Biochemist: The target is Peptidase P60: MKVLPGYGPGRSPSPGRDRAMASAESVRSALYDQLDAWRGVRYRPGGLSTSGVDCSGFVYLTFRRRFGIDLPRTTRRQAGSGRYVSRRHLQPGDLVFFKTGIFTRHVGIYIESGRFLHVSTKRGVMVSNLEDSYWRKRYWKAVRIPR

The starting antibody Fv, with heavy (HC) and light (LC) chains each numbered sequentially, is: VH: QVQLQQSDAELVKPGASVKISCKASGYTSTFPNSHWVKQKPEQGLEWIGYIMPEFGYTKYNEKFKGKATLTADKSSSTAYMQLNSLTSEDSAVYFCKMWPTRYWGQGTTLTVSS VL: DIVMTQSQKFMSTSLGNRVSVTCKASQNIFENLAWFQQKPGQSPKTLIYSTEERASGVPDRFTGSGSGTDFTLTINNVQSEDLAEYFCQQLFATPKTFGGGTKLEIK

Computed backbone of the complex, before any changes:
């Protein structure tokens, strides 16, 4: 009889949440599931639903619904909610930030191979690549959210 | 407006393989992900897996690894599921659905008879 | 695997009544739940996704609620066309498991 993960006295992590962030594979898997569920959902400032969502709102919902982690609602606060990660050391689940205008910031969630999950103002929820010239030029920083 | 047309019912012998198709029409954008579901009256619904054609990414229910292979042809907007080494336990209705929560095909009945 | 339990296999009601179909997950799935309707001889139809979001063309009398492990599909003002089997599915973890179904009948 196999003992289930998280079973045992005095050692139980928070169910589901800790295991969901436990490995790079599980985080990639969850992010692809999130893309599958949300792909093409329109951009809407302040949005938090499938009728429309903004970049930080989508990051907020994703972390809440896939990882059980409550992030701040705004891009600015999300940018200060974790430790700095260099571009070379990005891992699945890291938040990537961009300067898309003088006063405009954008956020996405790193998956793998330069891919990040985000909400495009033109195409809605999608995956883009950090190596594309548009995103490379606007890259600001990345942070890793504490668990 | 979006329609999913699955291939016709199949009657096959044990040990054979079949390839069920699911063709999408009415799209004006990227070919969506395809999920596959098995239904037997007494056993309910079982999720087989999905394919994300944009990345060639597949994910399977462990129960169906080795039994099912999911592929897609973006140029024809068609998803495929191949079932191998068929037995009577594989007799069921198989559905494709696109997007996890949107459109279902009409189903393909597979009968494996000895 | 996450087990999805619909404890009521059969429910009976009258036209115009309100019914609630329940679904329980064996672990926290947050809001990652969908509801489907299947009429005899037909393929399933999506009713609700992300716990409470109605799919396009689904009447307002269908509502979803819950979070974590306990979820409910509520059908207000039941109509004759609502006679069907209702399934939940979790979309949180692989495999994406379904509940066993609840058949709704009218007396």
């Amino acid at each position: 009889m196999k003992v289930l993960p998280g079973y045992g006295p005095g050692r139980s992590p928070s169910p589901g949440r800790d295991r969901a962030m436990a490995s790079a594979e599980s985080v990639r898997s969850a992010l692809y599931d999130q893309l599958d569920a949300w792909r093409g959902v329109r951009y809407r400032p302040g949005g938090l639903s499938t009728s429309g969502v903004d970049c930080s709102g989508f990051v907020y919902l994703t972390f809440r619904r896939r990882f059980g982690i409550d992030l701040p609602r705004t891009t600015r606060r999300q940018a200060g909610s974790g430790r700095y990660v260099s571009r070379r050391h990005l891992q699945p689940g890291d938040l990537v930030f961009f300067k898309t205008g003088i006063f405009t910031r954008h956020v996405g969630i790193y998956i793998e191979s330069g891919r990040f999950l985000h909400v495009s103002t033109k195409r809605g929820v999608m995956v883009s690549n950090l190596e594309d010239s548009y995103w490379r030029k606007r890259y600001w920083k990345a942070v890793r959210i504490p668990r | 407006q979006v329609q999913l047309q699955q291939s016709d019912a199949e009657l096959v012998k044990p040990g054979a393989s079949v390839k069920i198709s699911c063709k999408a029409s009415g799209y004006t954008s990227t070919f969506p992900n395809s999920h596959w579901v098995k239904q037997k009256p007494e056993q309910g619904l079982e999720w087989i897996g999905y394919i994300m054609p944009e990345f060639g990414y597949t994910k399977y229910n462990e129960k169906f690894k080795g039994k099912a292979t999911l592929t897609a042809d973006k140029s024809s907007s068609t998803a495929y599921m191949q079932l191998n080494s068929l037995t009577s336990e594989d007799s069921a209705v198989y559905f494709c659905k696109m997007w996890p929560t949107r459109y279902w095909g009409q189903g393909t009945t597979l009968t494996v008879s000895s | 695997d996450i087990v999805m339990t619909q404890s009521q296999k059969f429910m009976s009601t009258s036209l115009g009544n309100r019914v609630s179909v329940t679904c329980k997950a064996s672990q926290n799935i947050f809001e990652n739940l969908a509801w489907f309707q299947q009429k005899p001889g037909q393929s399933p139809k999506t009713l609700i996704y992300s716990t409470e979001e109605r799919a396009s063309g689904v009447p307002d009398r269908f509502t979803g609620s819950g979070s974590g492990t306990d979820f409910t599909l509520t059908i207000n003002n039941v109509q004759s066309e609502d006679l069907a089997e209702y399934f939940c599915q979790q979309l949180f973890a692989t495999p994406k498991t379904f509940g066993g179904g609840t058949k709704l009948e009218i007396k």

Structural biologist: Every structure and binding effect here is computed rather than measured.

Biochemist: What's the likely effect of HC M52T with LC F30Y?

Structural biologist: Likely a gain in binding, making this the current lead. HC T52 gives up methionine's packing against target Y32, L35 and D36, while LC Y30 still rests on target R65. New contacts elsewhere may explain the gain, including a salt bridge from LC K96 to target D36.

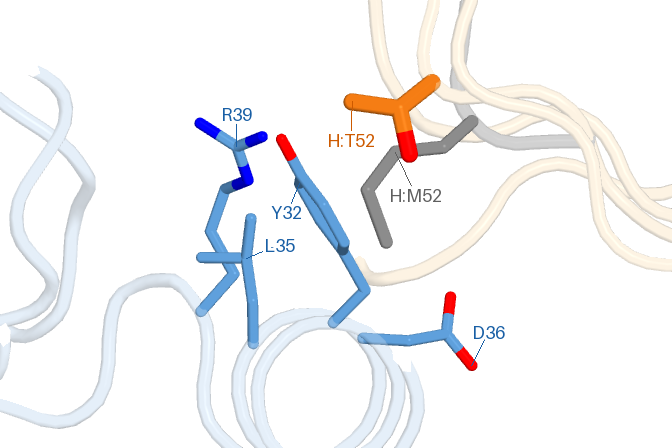
HC M52T near target Y32, L35, D36 and R39, with the old side chain gray, the new orange and the target blue. The close-ups each come from a single predicted structure, whose polar contacts are dashed; the text goes by what most predictions agree on, which may be fewer bonds.

Biochemist: Does adding HC T52I with LC N32L, T94I and K96R outperform the current lead?

Structural biologist: It does in the prediction, and all four changes carry forward. HC I52 regains packing on target Y32, LC I94 trades hydrogen bonds to target D33 for packing, and LC L32 only grazes the surface. LC R96 keeps the salt bridge to target D36 but exchanges the one to D33 for a backbone hydrogen bond. No single change can take the credit.

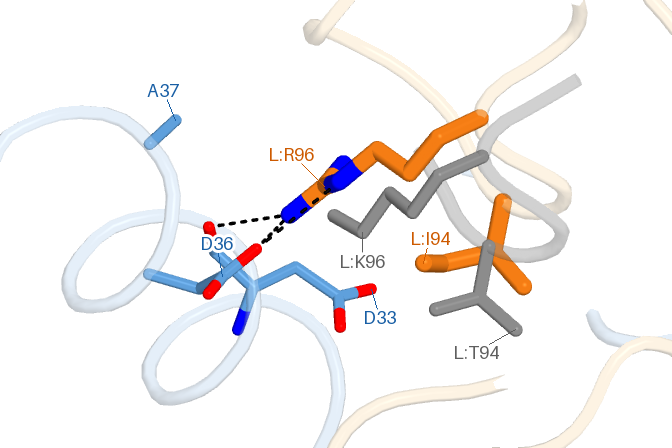
LC K96R and T94I beside target D33, D36 and A37.

Biochemist: How would you describe the impact of HC Y50V, E54P and P100S with LC S50N?

Structural biologist: Negative, most likely. HC V50 cannot make tyrosine's hydrogen bonds to target Y32 and D33, HC P54 loses the salt bridge to target R39, and LC N50 loses a hydrogen bond to target T50. Those polar losses probably add up.

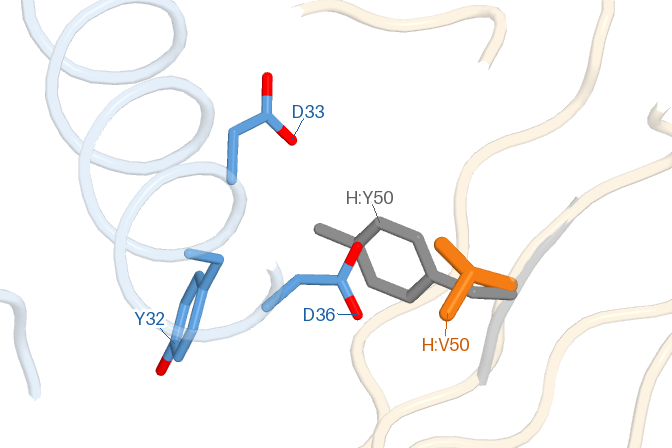
HC Y50V beside target Y32, D33 and D36.

Biochemist: Would HC N33I and S34A with LC I29V and E53F tighten or loosen the grip?

Structural biologist: Neither, by prediction, so the current lead stays. HC I33 packs against target D36 and R39, perhaps offsetting its lost hydrogen bonds. LC F53 settles against target S51, and the other two positions make no lasting contact.

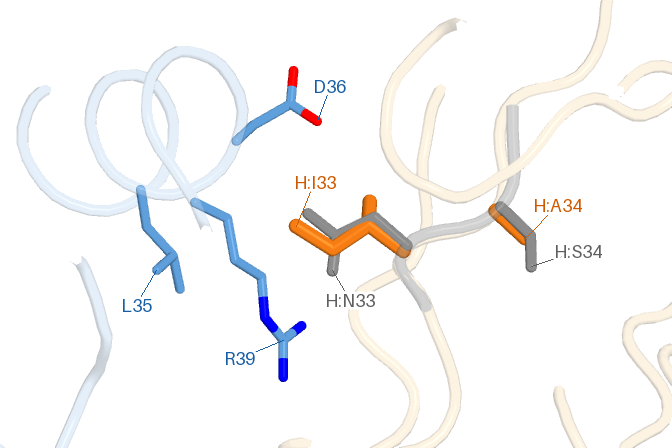
HC N33I and S34A with target L35, D36 and R39.

Biochemist: What happens to affinity with HC W99N and LC E31D, F92S and R96K?

Structural biologist: Predicted affinity falls sharply, and the binder shifts. HC N99 loses a hydrogen bond to the target D36 backbone, and LC S92 loses the ring covering target R65 and R66. LC D31 and K96 keep their charges but release target T50 and D36, respectively. Removing two aromatics may undermine the fit.

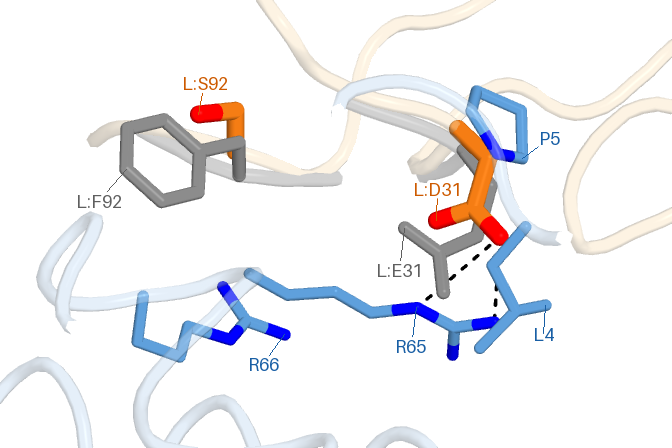
LC E31D and F92S near target R65 and R66, with the old binder overlaid on the new pose.

Biochemist: Is binding better after HC F55Q and W99V with LC Q27V and R96Y?

Structural biologist: No, it's predicted to be far worse. HC Q55 keeps its packing and adds hydrogen bonds to target R115, while LC V27 stays off the interface. The likelier trouble is that HC V99 and LC Y96 both lose their bonds to target D36.

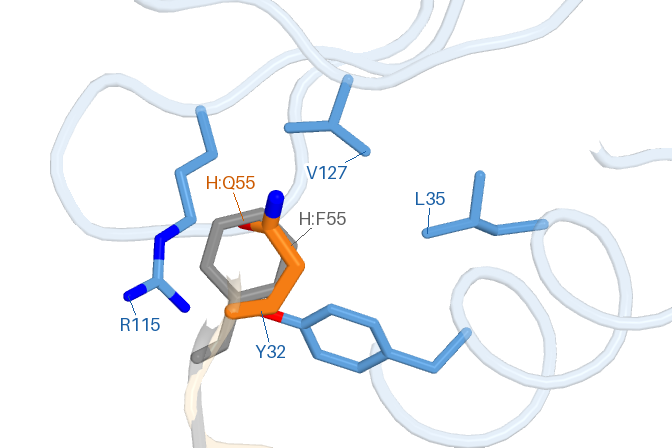
HC F55Q among target Y32, L35, R115 and V127.

Biochemist: What's the likely effect of HC P53Q with LC T51A, E53F and I94S?

Structural biologist: Likely no real change. LC S94 hydrogen-bonds to target D33 where isoleucine packs, apparently an even trade. LC F53 again meets target S51, and the other two changes lie outside the contact area.

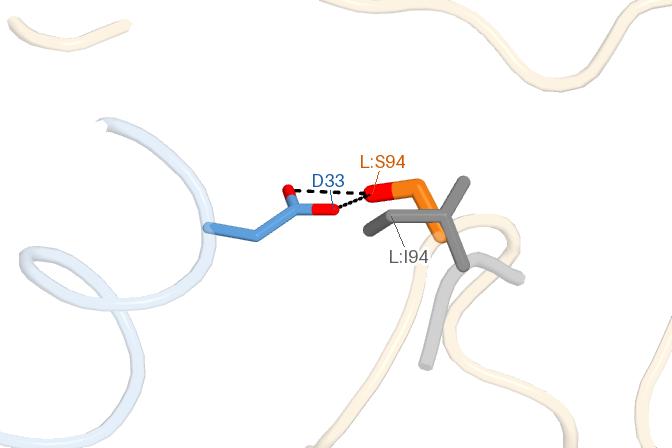
LC I94S beside target D33.

Biochemist: Does the design with HC N33D and LC T51A, L91T and R96Y outperform the current lead?

Structural biologist: No, it's predicted to underperform badly, in a shifted pose. HC D33 pairs with target R39 but brings negative charge beside target D36, just as LC Y96 removes that aspartate's positive partner. Repulsion is a plausible cause. LC T91, like leucine, only brushes target A37.

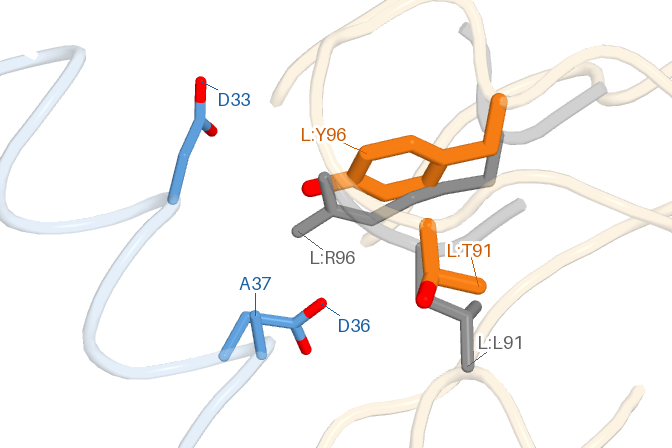
LC R96Y and L91T near target D33, D36 and A37.

Biochemist: How would you describe the impact of HC Y57W with LC Y30W?

Structural biologist: Negligible, most likely. Both larger rings keep their packing, with HC W57 also reaching target S29 and LC W30 target R64. LC E31 loses a hydrogen bond to target T50, which may cancel any benefit.

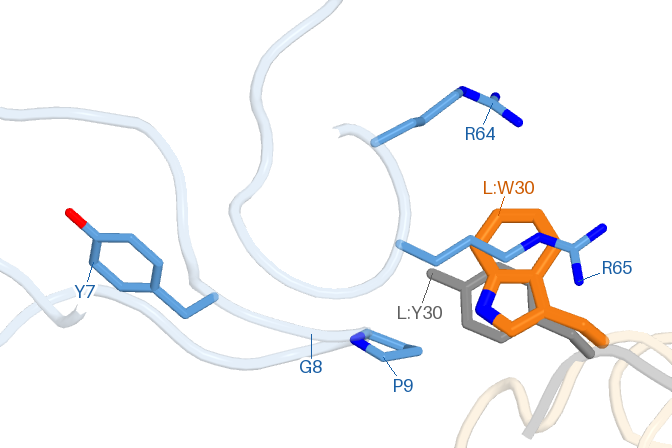
LC Y30W near target Y7, R64 and R65.

Biochemist: Would HC N33I with LC E53H, A93V and I94S tighten or loosen the grip?

Structural biologist: Neither is expected. HC I33 swaps hydrogen bonds for packing on target L35 and D36, while LC S94 makes the opposite swap at target D33. LC H53 and V93 touch the target only lightly.

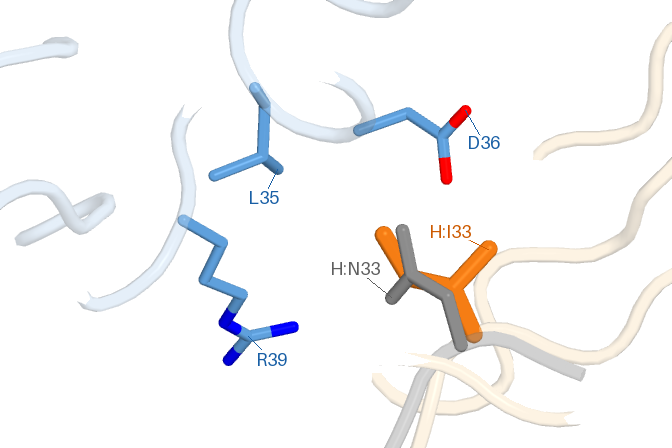
HC N33I beside target L35, D36 and R39.

Biochemist: What happens to affinity with HC T30E, F55Q and P100Q plus LC R96T?

Structural biologist: Modelled affinity drops steeply. HC E30 gains salt bridges to target R39 and R123, and HC Q100 bonds to the target backbone. These apparently cannot compensate as LC T96 loses contact altogether and HC E54 lets go of target R39.

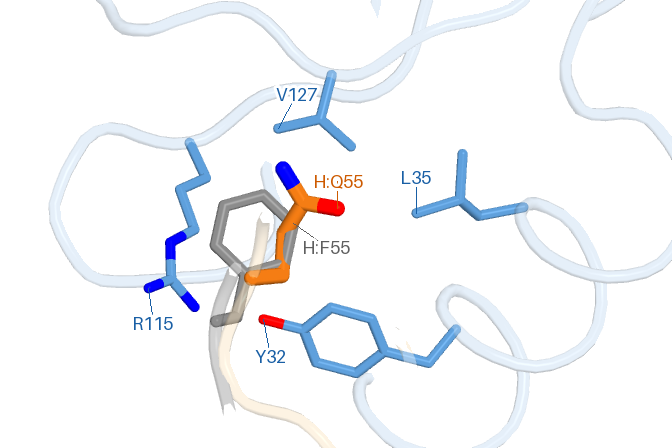
HC F55Q with target Y32, L35, R115 and V127.

Biochemist: Is binding better after HC F55K with LC R96I, or not?

Structural biologist: It's predicted to be far worse. No reliable pose emerges, so the new contacts are unknown. I can only infer a cost from removing both the ring against target Y32, R115 and V127 and the charge paired with target D36.

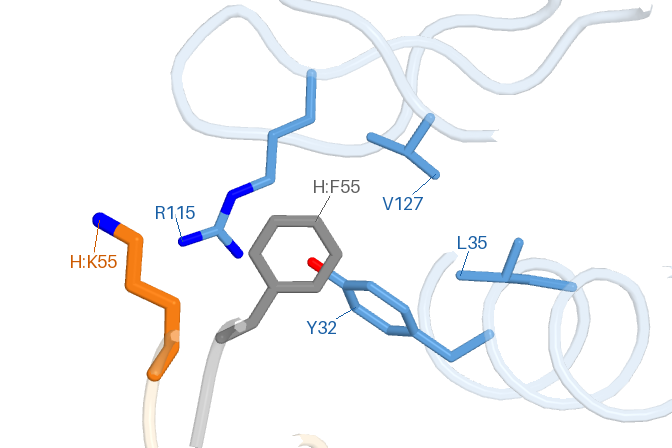
HC F55K overlaid on the current lead's pose, near target Y32, L35, R115 and V127.

Biochemist: What's the likely effect of HC E54W and P100Q with LC Y30K and A93M?

Structural biologist: Likely a large loss in binding. HC W54 forfeits the salt bridge to target R39, and LC K30 replaces a ring against target R65 with a potentially repulsive charge. The binder moves, breaking LC E31's hydrogen bonds to target T50.

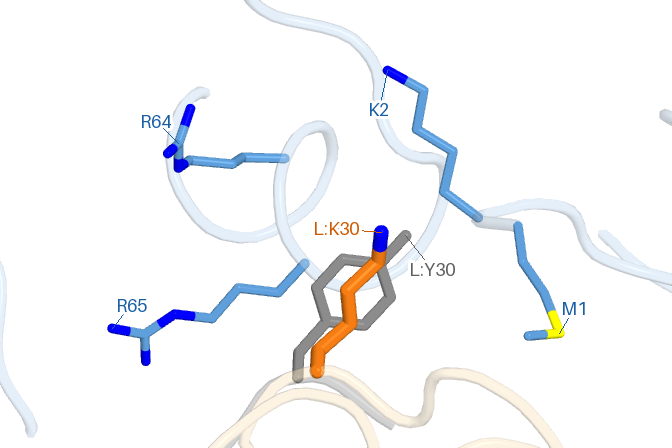
LC Y30K near target R64 and R65, with the old binder overlaid on the new pose.

Biochemist: Does combining HC H35K, Y50N and Y57V with LC R96H outperform the current lead?

Structural biologist: No, it falls far short in the prediction. HC K35 forms a salt bridge to target D36 as LC H96 loses one, but HC N50 lacks tyrosine's bonds to target Y32 and D33, and the pose changes. Simply supplying a positive charge seems insufficient.

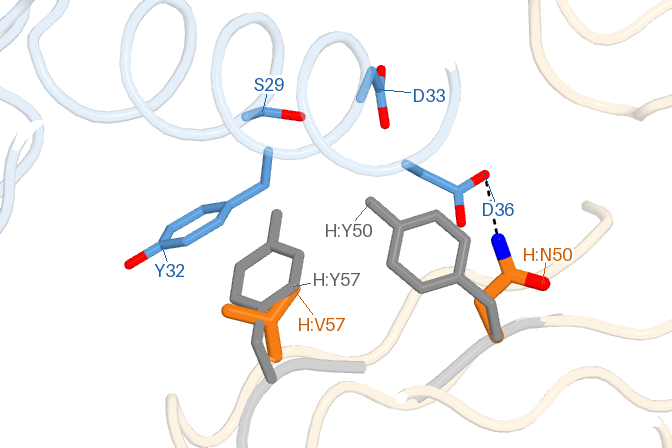
HC Y50N and Y57V beside target S29, Y32, D33 and D36.

Biochemist: How would you describe the impact of HC N33D with LC L32Y?

Structural biologist: Strongly negative, most likely. LC Y32 adds packing and hydrogen bonds to target Q34 and W38, but HC D33 again sets acid against acid at target D36. I suspect that repulsion, although neither change is isolated.

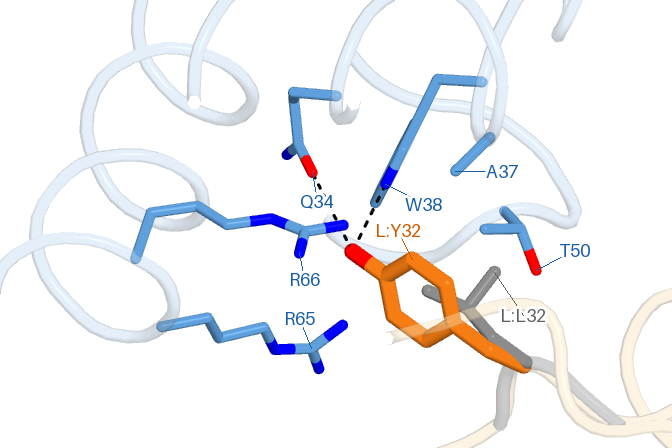
LC L32Y among target Q34, A37, W38 and R65.

Biochemist: Would HC I52M with LC E31D tighten or loosen the grip?

Structural biologist: Neither, as modelled. HC M52 extends its packing to target L35 and D36. The shorter LC D31 loses the salt bridge to target R65 but still holds T50, so gains and losses may balance.

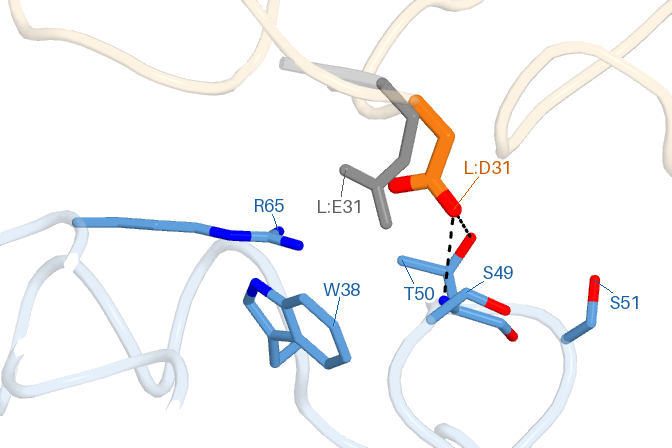
LC E31D near target W38, T50 and R65.

Biochemist: What happens to affinity with HC N33D and Y57L plus LC Y30D and E31S?

Structural biologist: Computed affinity falls a long way. LC D30 takes over the salt bridge to target R65, LC S31 keeps only a backbone bond to target T50, and HC L57 still meets target Y32. HC D33 again faces target D36, a probable cost, while HC K59 loses its salt bridge to target D33.

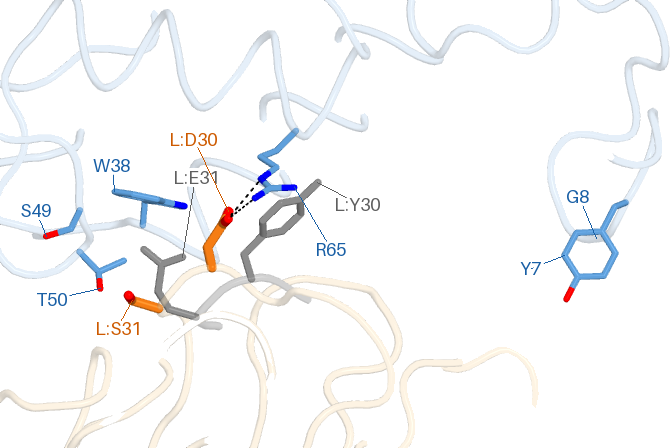
LC E31S and Y30D near target W38, T50 and R65.

Biochemist: Which design comes out best overall?

Structural biologist: The second, predicted to bind far better than the start, with a confidently modelled interface. It carries HC M52I and LC F30Y, N32L, T94I and K96R: VH: QVQLQQSDAELVKPGASVKISCKASGYTSTFPNSHWVKQKPEQGLEWIGYIIPEFGYTKYNEKFKGKATLTADKSSSTAYMQLNSLTSEDSAVYFCKMWPTRYWGQGTTLTVSS VL: DIVMTQSQKFMSTSLGNRVSVTCKASQNIYELLAWFQQKPGQSPKTLIYSTEERASGVPDRFTGSGSGTDFTLTINNVQSEDLAEYFCQQLFAIPRTFGGGTKLEIK

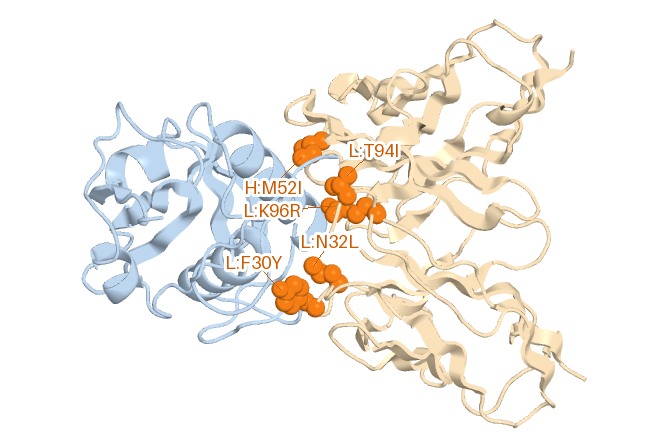
The final complex, with the target pale blue, the binder pale orange and side chains differing from the start as orange spheres.

Biochemist: What does this target want from a binder?

Structural biologist: The predictions favor hydrogen-bond donors and positive charges around the target helix bearing D33 and D36, supplied by HC N33, H35, Y50, K59 and W99 and LC R96. They favor aromatic or hydrophobic packing from HC I52, F55 and Y57 around target Y32, and from LC Y30 and F92 at target R65 and R66. Acids suit HC 54, facing target R39, and LC 31, by target T50 and R65.

Isoleucine at HC 33, methionine at HC 52, serine at LC 94 and tryptophan at HC 57 or LC 30 appear tolerated. Although the changes come in groups, the predictions argue against aspartate at HC 33, replacing HC E54 or LC R96, and shrinking HC Y50 or W99. Extra contacts elsewhere do not appear to rescue a disrupted network around target D36.